# Side-chain edits in a minibinder against Pseudomonas 3-isopropylmalate dehydratase

A phenylalanine set in a glycine-rich loop is the most distinctive residue of the site studied here, on a target annotated as 3-isopropylmalate dehydratase from Pseudomonas. Leucines and arginines lie elsewhere on the same surface. All structures and outcomes below came from computational prediction, and real binding may differ.

Target sequence: MRAFIVSLSLLALAGCSSFQAKEASAVPPDRLLGYQQEDNGSARLEVERDLGFLGGGCMVAFKIDRQLAARIAVGEIASFHLPPGQHIVGIGADEKGEGLCSKARLLRELNVDLVAGQTAQFRILSDAQTGFDIKPAEQK

Starting binder, 74 residues: QLKPGPGDDAEEPPEEEARRILRYIRELIKQLPPEEAAELLKYYEMARERPTWQMLASIEAVAKRKIRELRRQQ

In silico complex, binder last:
């Protein structure tokens, strides 16, 4: 009797969340804009962007210490070399993007502590309620 | 960790700007064959209720890509 109203709301939300690719594609070299040389440091950072409609036609700017490091499309993955220690990882709007892709303000940042010889993994995701976000990835 | 602020991708443009963008997007969708337009119209209706920057940008980008694909076939 009372259940009819709730189920319609759940359907509206389910179509607007991102999901991980089964096999991510490497960000091509022309969109890897920094931190690619081994002499940058002995820590590694890896970022993978989900698939999904929300933002799907736009790239996301990936920033390390607030400097553009890559422009990342849906389902792409990139790796970086950094000194160990404290860093800021974040995402922003694709300023070189076409049309509305460059217009929306986007700023999400995480403070991270990178460890020599280890790879820190991050995931870029999107949701209808909260927009783009970046999170530490679960170890696999 | 930063919260969403004015103009954030999960926020809506000011009402007048959102209406202008929605009209522009509707005109892009009209340029598509019915089958392709129908797919985008579902997202367009969602954007009419909540026109976030992210949703508007998504619809625009897909519509423009489909229009470019249509032109290549001519």

The binder met the target mainly through a loop near its N-terminus and its second and third helices. Each trial edited the best binder so far, called the baseline. Edited positions always belong to the binder, and the residues they contacted belong to the target.

## 1. Positions 9, 57, 65 and 68

The first trial changed aspartate 9 to asparagine, alanine 57 to lysine, arginine 65 to tyrosine and arginine 68 to histidine. Asp9 had paired with the target's Arg108 and hydrogen-bonded to the backbone of Arg105 and Phe132. Ala57 had rested on Leu100, Arg65 had grazed Gly57, and Arg68 had paired with Glu98.

Predicted affinity decreased sharply, and the binder could not be placed reliably. A long, charged lysine may have been a poor fit beside the target's Leu100, although any of the edits could have contributed.

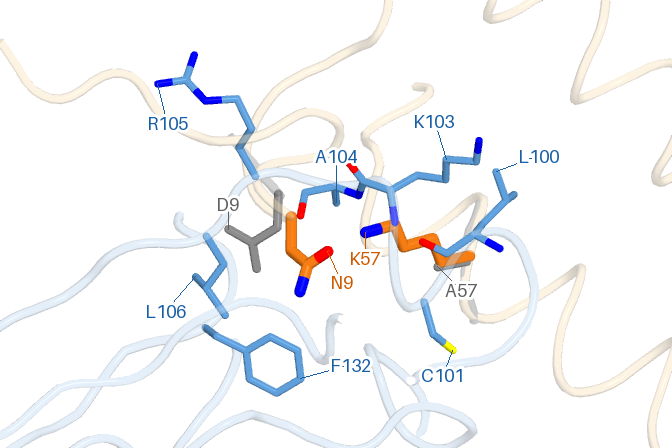
Aspartate 9 to asparagine and alanine 57 to lysine, overlaid on the earlier pose near the target's Leu100, Arg105 and Phe132, with old side chains gray, new ones orange and target residues blue. In every panel, a dashed line is a polar contact in that particular model; a bond that most other predictions lack is treated as absent in the text.

## 2. Positions 50 and 54

The edits were arginine 50 to serine and glutamine 54 to glutamate. Arg50 had hydrogen-bonded to the backbone of the target's Ala128, while Gln54 had lain against Leu54, Gly131 and Phe132.

Computed binding went down. Ser50 made no lasting contact, Glu54 lost the target's Gly131, and the binder shifted, breaking the salt bridge from its Asp8. A charge among largely nonpolar neighbours may have been costly, as may the shorter reach of serine.

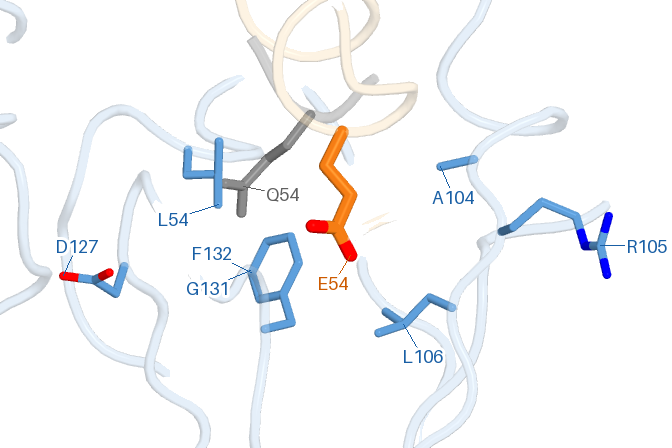
Glutamine 54 to glutamate, with the target's Leu54, Gly131 and Phe132.

## 3. Positions 40, 50, 57 and 60

This trial combined leucine 40 to arginine, arginine 50 to phenylalanine, alanine 57 to leucine and glutamate 60 to aspartate. Leu40 had touched the target's Phe53, and Arg50 the Ala128 backbone. Ala57 and Glu60 had both lain on Leu100, with Glu60 also hydrogen-bonding to its backbone.

The result was a large predicted loss, with no dependable pose. Leucine may have crowded the target's Leu100, and aspartate may have been too short to reach its backbone.

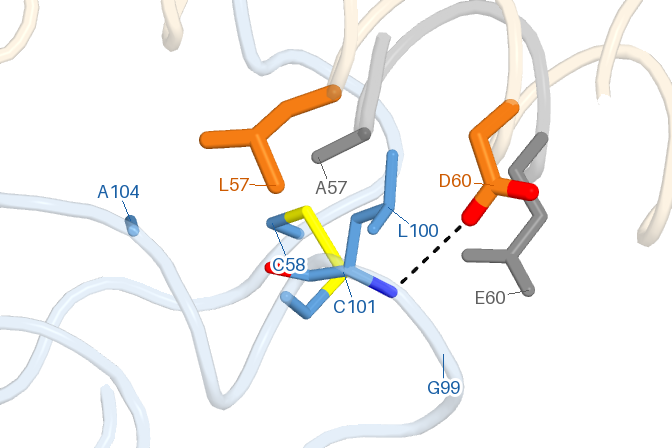
Alanine 57 to leucine and glutamate 60 to aspartate, beside the target's Leu100, Cys101 and Ala104.

## 4. Positions 7, 46, 50 and 61

Here the edits were glycine 7 to tryptophan, methionine 46 to asparagine, arginine 50 to proline and alanine 61 to glutamate. The old residues had respectively brushed the target's Arg105, touched Cys16, bonded to Ala128 and sat against Gly57.

Computed binding went down steeply, and the binder's position became uncertain. A target glycine lets a helix approach closely, so glutamate at 61 may have lacked room, though the other edits were also drastic.

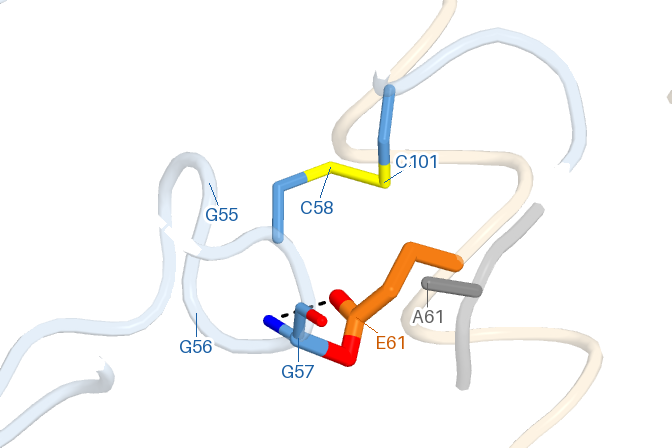
Alanine 61 to glutamate, by the target's Gly56, Gly57 and Cys58.

## 5. Positions 6, 10, 50 and 60

The variant carried proline 6 to leucine, alanine 10 to phenylalanine, arginine 50 to methionine and glutamate 60 to arginine. Pro6 had lacked a regular partner and Ala10 had touched the target's Thr130. Arg50 and Glu60 had bonded to the backbone of Ala128 and Leu100, respectively.

A large predicted loss followed, again without a trustworthy complex. The bulk at 10, the loss of a hydrogen-bond donor at 50 and the charge reversal at 60 were all plausible causes.

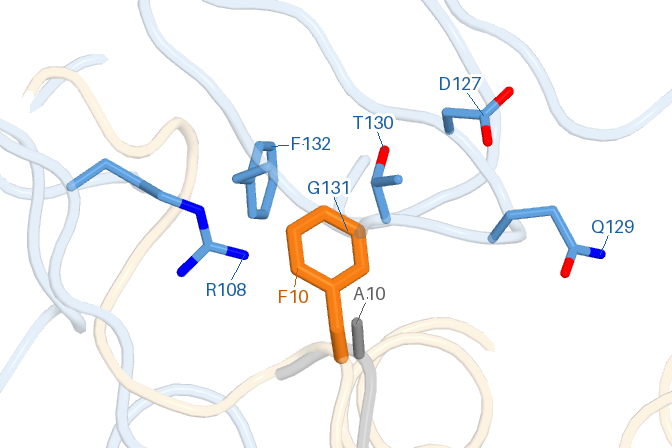
Alanine 10 to phenylalanine, overlaid on the earlier pose near the target's Arg108, Gln129 and Thr130.

## 6. Positions 1, 6, 65 and 68

This trial changed glutamine 1 to arginine, proline 6 to aspartate, arginine 65 to histidine and arginine 68 to tyrosine. Gln1 and Arg65 had skimmed the target's Glu109 and Gly57, Pro6 had been free, and Arg68 had formed its salt bridge with Glu98.

Predicted affinity was essentially unchanged, so the baseline stayed. Arg1 and Asp6 only brushed the target, and His65 and Tyr68 made no stable contact. The bridge to the target's Glu98 thus seemed dispensable, perhaps offset by a new one from binder Glu11 to target Arg105.

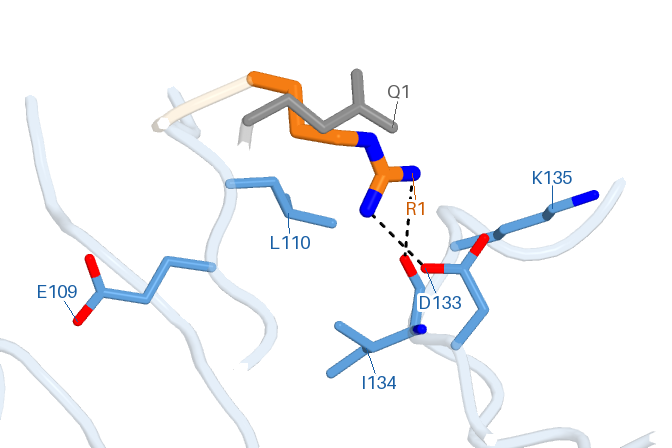
Glutamine 1 to arginine, near the target's Glu109, Asp133 and Lys135.

## 7. Positions 7 and 57

The edits were glycine 7 to glutamine and alanine 57 to tryptophan. Gly7 had lightly touched the target's Arg105, and Ala57 had sat on Leu100.

Predicted affinity decreased greatly. Yet Gln7 hydrogen-bonded to the target's Arg108 and Thr130, and Trp57 spread over Cys58, Leu100, Ala104 and Phe132. These added contacts did not explain the loss. Crowding at 57, or reduced loop flexibility at 7, may have outweighed them.

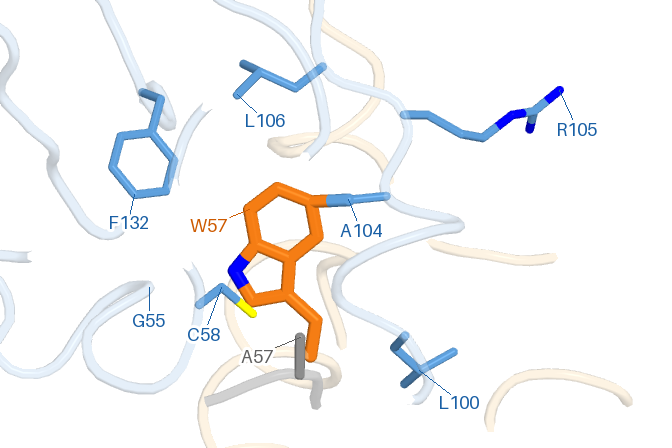
Alanine 57 to tryptophan, among the target's Cys58, Leu100, Ala104 and Phe132.

## 8. Positions 61 and 62

Alanine 61 to glutamate was paired with valine 62 to methionine. Ala61 had lain against the target's Gly57, and Val62 had just reached Phe53.

Computed binding went down markedly. Glu61 stayed on the target's Gly57 and Met62 settled on Phe53, but binder Leu40 left Phe53 and binder Arg50 lost its bond to Ala128. The longer side chains may have disturbed the seating of the third helix on the glycine-rich loop.

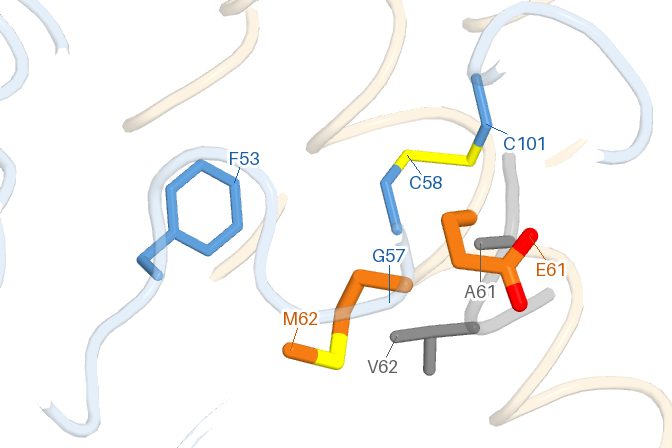
Alanine 61 to glutamate and valine 62 to methionine, with the target's Phe53 and Gly57.

## 9. Positions 8 and 40

This trial changed aspartate 8 to serine and leucine 40 to alanine, replacing a salt-bridge partner of the target's Arg108 and a nonpolar neighbour of Phe53.

Computed binding held about level, and the edits were not kept. Ala40 lost contact, while Ser8 bonded to the backbone of the target's Thr130 and binder Gly7 to that of Leu107. The loop apparently had alternative ways to attach, and Leu40 seemed inessential.

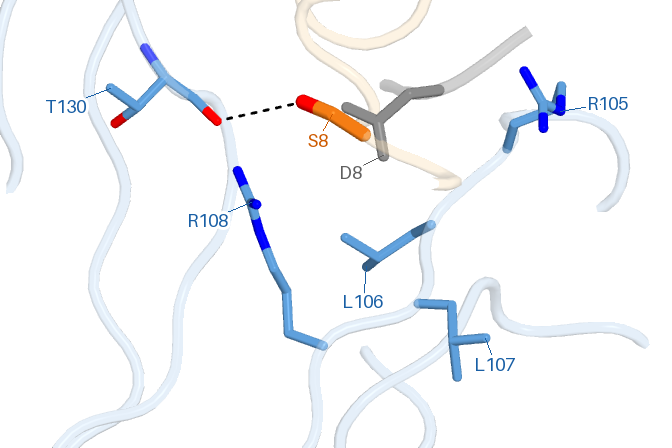
Aspartate 8 to serine, near the target's Leu107, Arg108 and Thr130.

## 10. Positions 9, 10, 55 and 60

The edits were aspartate 9 to leucine, alanine 10 to tyrosine, methionine 55 to isoleucine and glutamate 60 to valine. Asp9 had engaged the target's Arg105, Arg108, Gly131 and Phe132. The others had touched Thr130, Leu54 and Leu100, respectively.

The predicted loss was large, and no reliable pose emerged. Valine could not reproduce the side-chain hydrogen bond at 60, and branching at the beta carbon at both 55 and 60 may have weakened the helix.

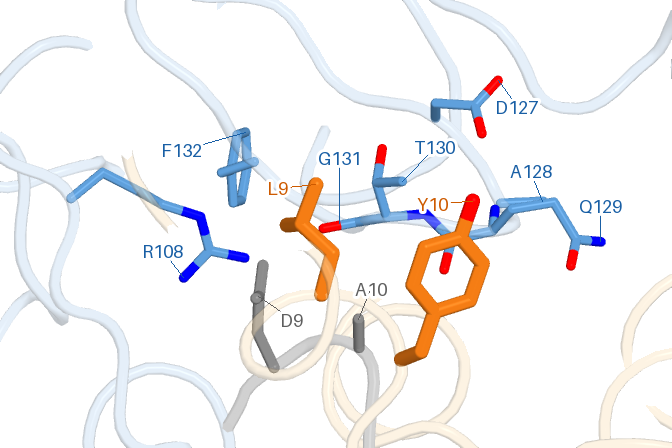
Aspartate 9 to leucine and alanine 10 to tyrosine, overlaid on the earlier pose by the target's Arg108, Thr130 and Phe132.

## 11. Positions 2, 6, 60 and 68

The variant combined leucine 2 to phenylalanine, proline 6 to arginine, glutamate 60 to isoleucine and arginine 68 to methionine. Leu2 had grazed the target's Arg108, Pro6 had been unpartnered, Glu60 had bonded to Leu100, and Arg68 had paired with Glu98.

Predicted affinity decreased severely, leaving the arrangement unresolved. Since positions 6 and 68 had tolerated other residues, suspicion fell mainly on the loss of Glu60.

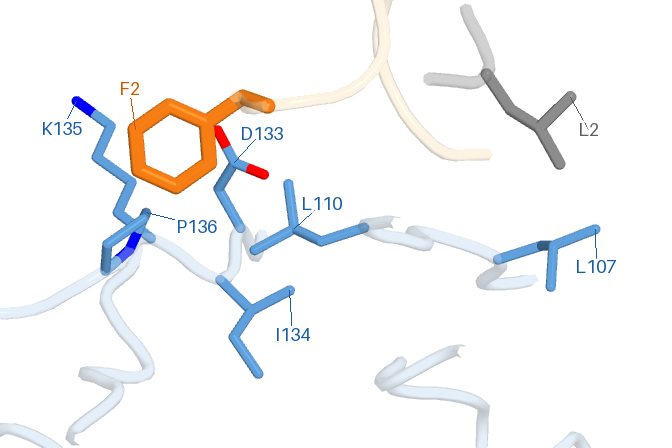
Leucine 2 to phenylalanine, overlaid on the earlier pose near the target's Leu107, Leu110 and Asp133.

## 12. Positions 2 and 9

The edits were leucine 2 to arginine and aspartate 9 to glycine. Leu2 had scarcely met the target's Arg108, whereas Asp9 had held both a salt bridge to it and hydrogen bonds to the target backbone.

There was no appreciable predicted change, and the baseline was retained. Arg2 sat near the like charge of the target's Arg108, and Gly9 made only faint contacts. Binder Gly7, however, gained backbone bonds to the target's Leu106 and Leu107, which may have compensated.

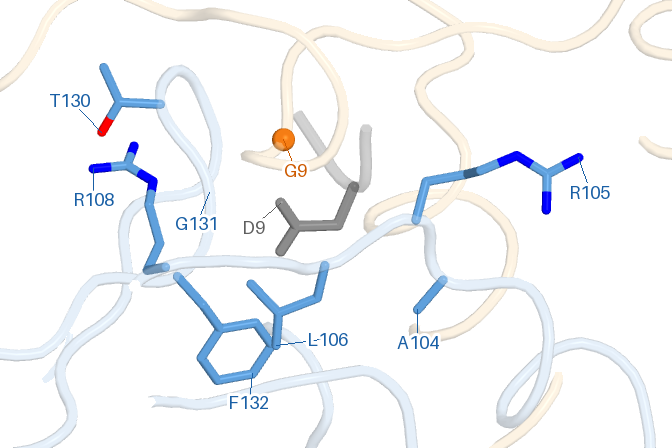
Aspartate 9 to glycine, with the target's Arg105, Arg108 and Gly131.

## 13. Positions 7, 43, 55 and 68

This trial changed glycine 7 to histidine, tyrosine 43 to isoleucine, methionine 55 to tryptophan and arginine 68 to glutamine. Their target partners had been Arg105 (faintly), Phe53, Leu54 and Glu98, respectively.

The outcome was a predicted loss. His7, Ile43 and Trp55 touched the same partners, while Gln68 touched none. Binder Leu40, Met46 and Gln54 all lost contacts, suggesting that the reshaped nonpolar patch fitted less well.

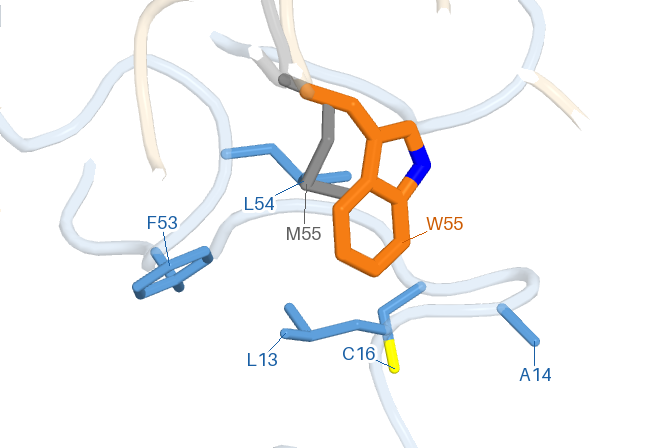
Methionine 55 to tryptophan, beside the target's Ala14, Phe53 and Leu54.

## 14. Positions 8 and 58

The edits were aspartate 8 to arginine and serine 58 to tryptophan. Asp8 had paired with the target's Arg108. Ser58 had touched Phe53 and Leu54 and bonded to the Gly55 backbone.

Predicted affinity increased, and this variant became the baseline. Trp58 lay across the target's Gly52, Phe53, Gly56 and Gly57, reached Val74 and Phe132, and bonded to the Phe53 backbone. Arg8 rested on the target's Arg105, which also gained a salt bridge from binder Glu11. Glycines leave backbone exposed, which probably suited a flat ring bearing a hydrogen-bond donor, although neither edit was tested alone.

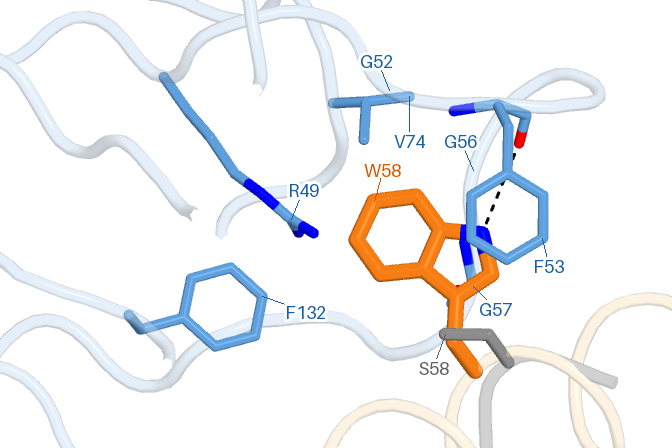
Serine 58 to tryptophan, among the target's Phe53, Gly56, Gly57, Val74 and Phe132.

## 15. Positions 11, 43, 50 and 60

The new baseline received glutamate 11 to aspartate, tyrosine 43 to leucine, arginine 50 to tryptophan and glutamate 60 to asparagine. Glu11 had paired with the target's Arg105, Tyr43 had covered Phe53 and Leu54, Arg50 had brushed Gln129, and Glu60 had bonded to Leu100.

Computed binding went down sharply, with no credible placement. The shorter residues at 11 and 60 may have fallen short of their partners, and position 43 had again lost its ring.

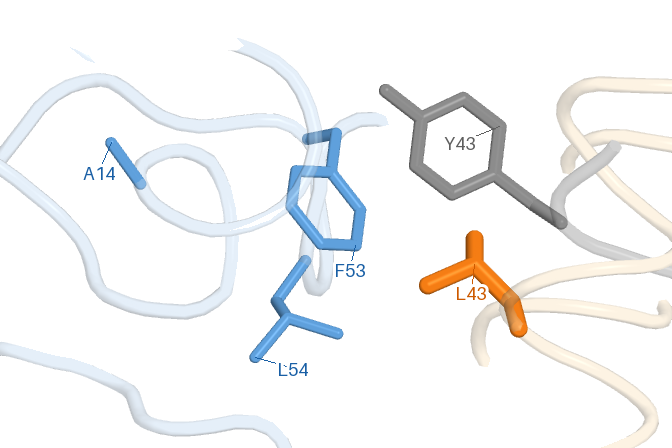
Tyrosine 43 to leucine, with the target's Ala14, Phe53 and Leu54.

## 16. Positions 50 and 62

Arginine 50 to phenylalanine was combined with valine 62 to lysine. Arg50 had only skimmed the target's Gln129, and Val62 had rested on Leu54.

This gave a large predicted loss. The binder moved, with Phe50 meeting the target's Ser9, Leu10 and Leu13 and Lys62 losing contact. Binder Glu39 and Arg65 also left the target's Leu54. The ring may have favored a competing nonpolar patch, while lysine probably made a poor partner for leucine.

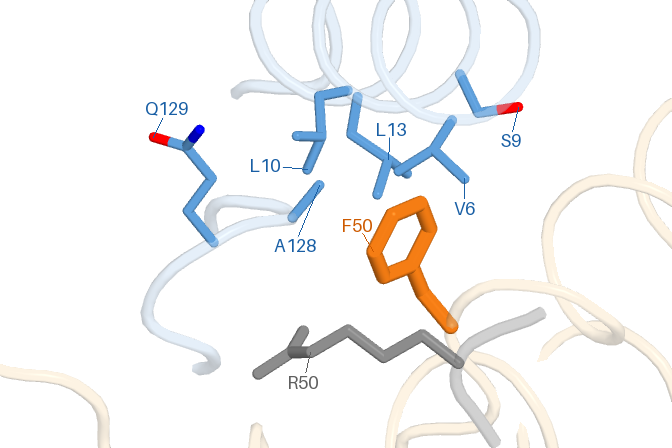
Arginine 50 to phenylalanine, with the target's Ser9, Leu10, Leu13 and Gln129.

## 17. Positions 4 and 56

The edits were proline 4 to aspartate and leucine 56 to arginine. The Pro4 backbone had hydrogen-bonded to the target's Arg108, and Leu56 had been marginally in contact with Leu100.

Predicted affinity decreased steeply, and no pose could be trusted. Such modest contacts did not account for this, so the edits may instead have disturbed the binder's own structure.

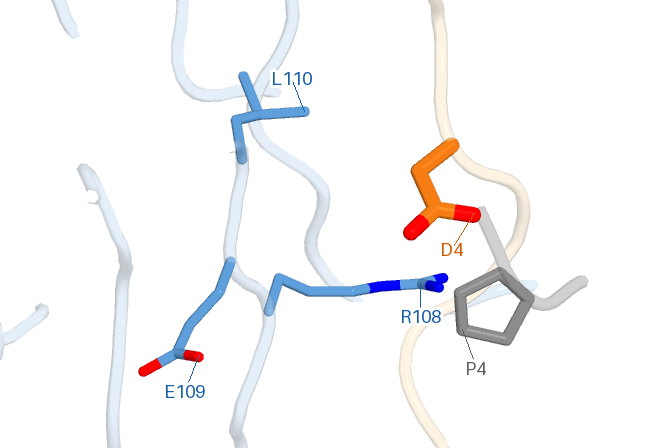
Proline 4 to aspartate, overlaid on the earlier pose by the target's Arg108, Glu109 and Leu110.

## 18. Positions 9, 50, 53 and 58

This trial changed aspartate 9 to glutamine, arginine 50 to glutamine, tryptophan 53 to aspartate and tryptophan 58 to histidine. Asp9 had bonded to the backbone of the target's Arg105 and Phe132, and Arg50 had grazed Gln129. Trp53 had lain on Ala104 and Arg105, and Trp58 across the glycine-rich loop.

Computed binding went up, and all four edits were kept. Asp53 formed a salt bridge with the target's Arg105 and bonded to its backbone, while Gln50 bonded to the Gln129 backbone. His58 kept the bond to Phe53 and the contact with Gly56 and Gly57, and Gln9 touched the target only lightly. Better polar pairing probably helped, but no single edit could be credited.

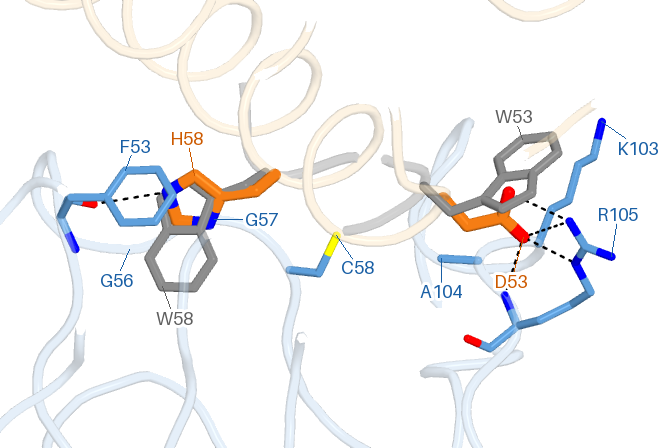
Tryptophan 58 to histidine and tryptophan 53 to aspartate, with the target's Phe53, Gly56, Gly57 and Arg105.

## What the predictions favored at this site

The best design came from trial 18 and had a confidently modelled interface. It differed from the start by Arg8, Gln9, Gln50, Asp53 and His58.

Final binder: QLKPGPGRQAEEPPEEEARRILRYIRELIKQLPPEEAAELLKYYEMAREQPTDQMLAHIEAVAKRKIRELRRQQ

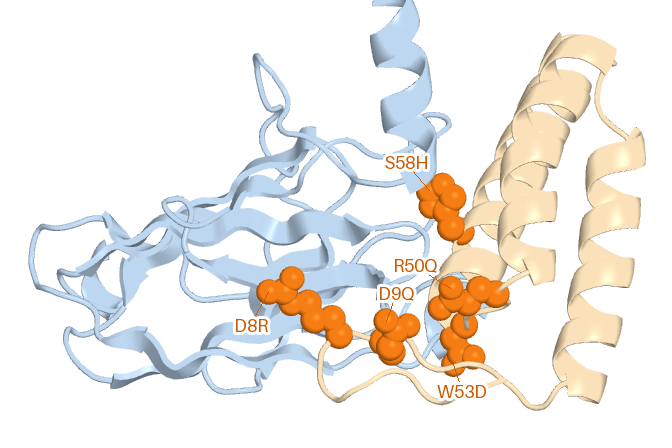
The final complex, with the target pale blue, the binder pale orange and side chains that differ from the start shown as orange spheres.

The binder's third helix carried most of the interface. Against the target's glycine-rich loop, the predictions favored a ring able to donate a hydrogen bond at binder position 58, either histidine or tryptophan. They also favored keeping binder Tyr43, Met55 and Val62 around the target's Phe53 and Leu54, and small alanines at 57 and 61 facing Leu100 and Gly57. Every variant that replaced binder Glu60, which bonded to the Leu100 backbone, showed a large predicted loss, though each carried other edits too.

On the polar side, the favored design offered Asp53 and Glu11 to the target's Arg105, and Arg8 to Asp133. Its neutral Gln50 and Gln54 bonded to exposed target backbone. The starting salt bridges to the target's Arg108 and Glu98 appeared replaceable.

The predictions argued against larger residues at binder positions 57 and 61, aromatic residues at 10, nonpolar residues at 50 and long side chains at 62. These warnings rested on combined edits, and so were tendencies rather than isolated effects.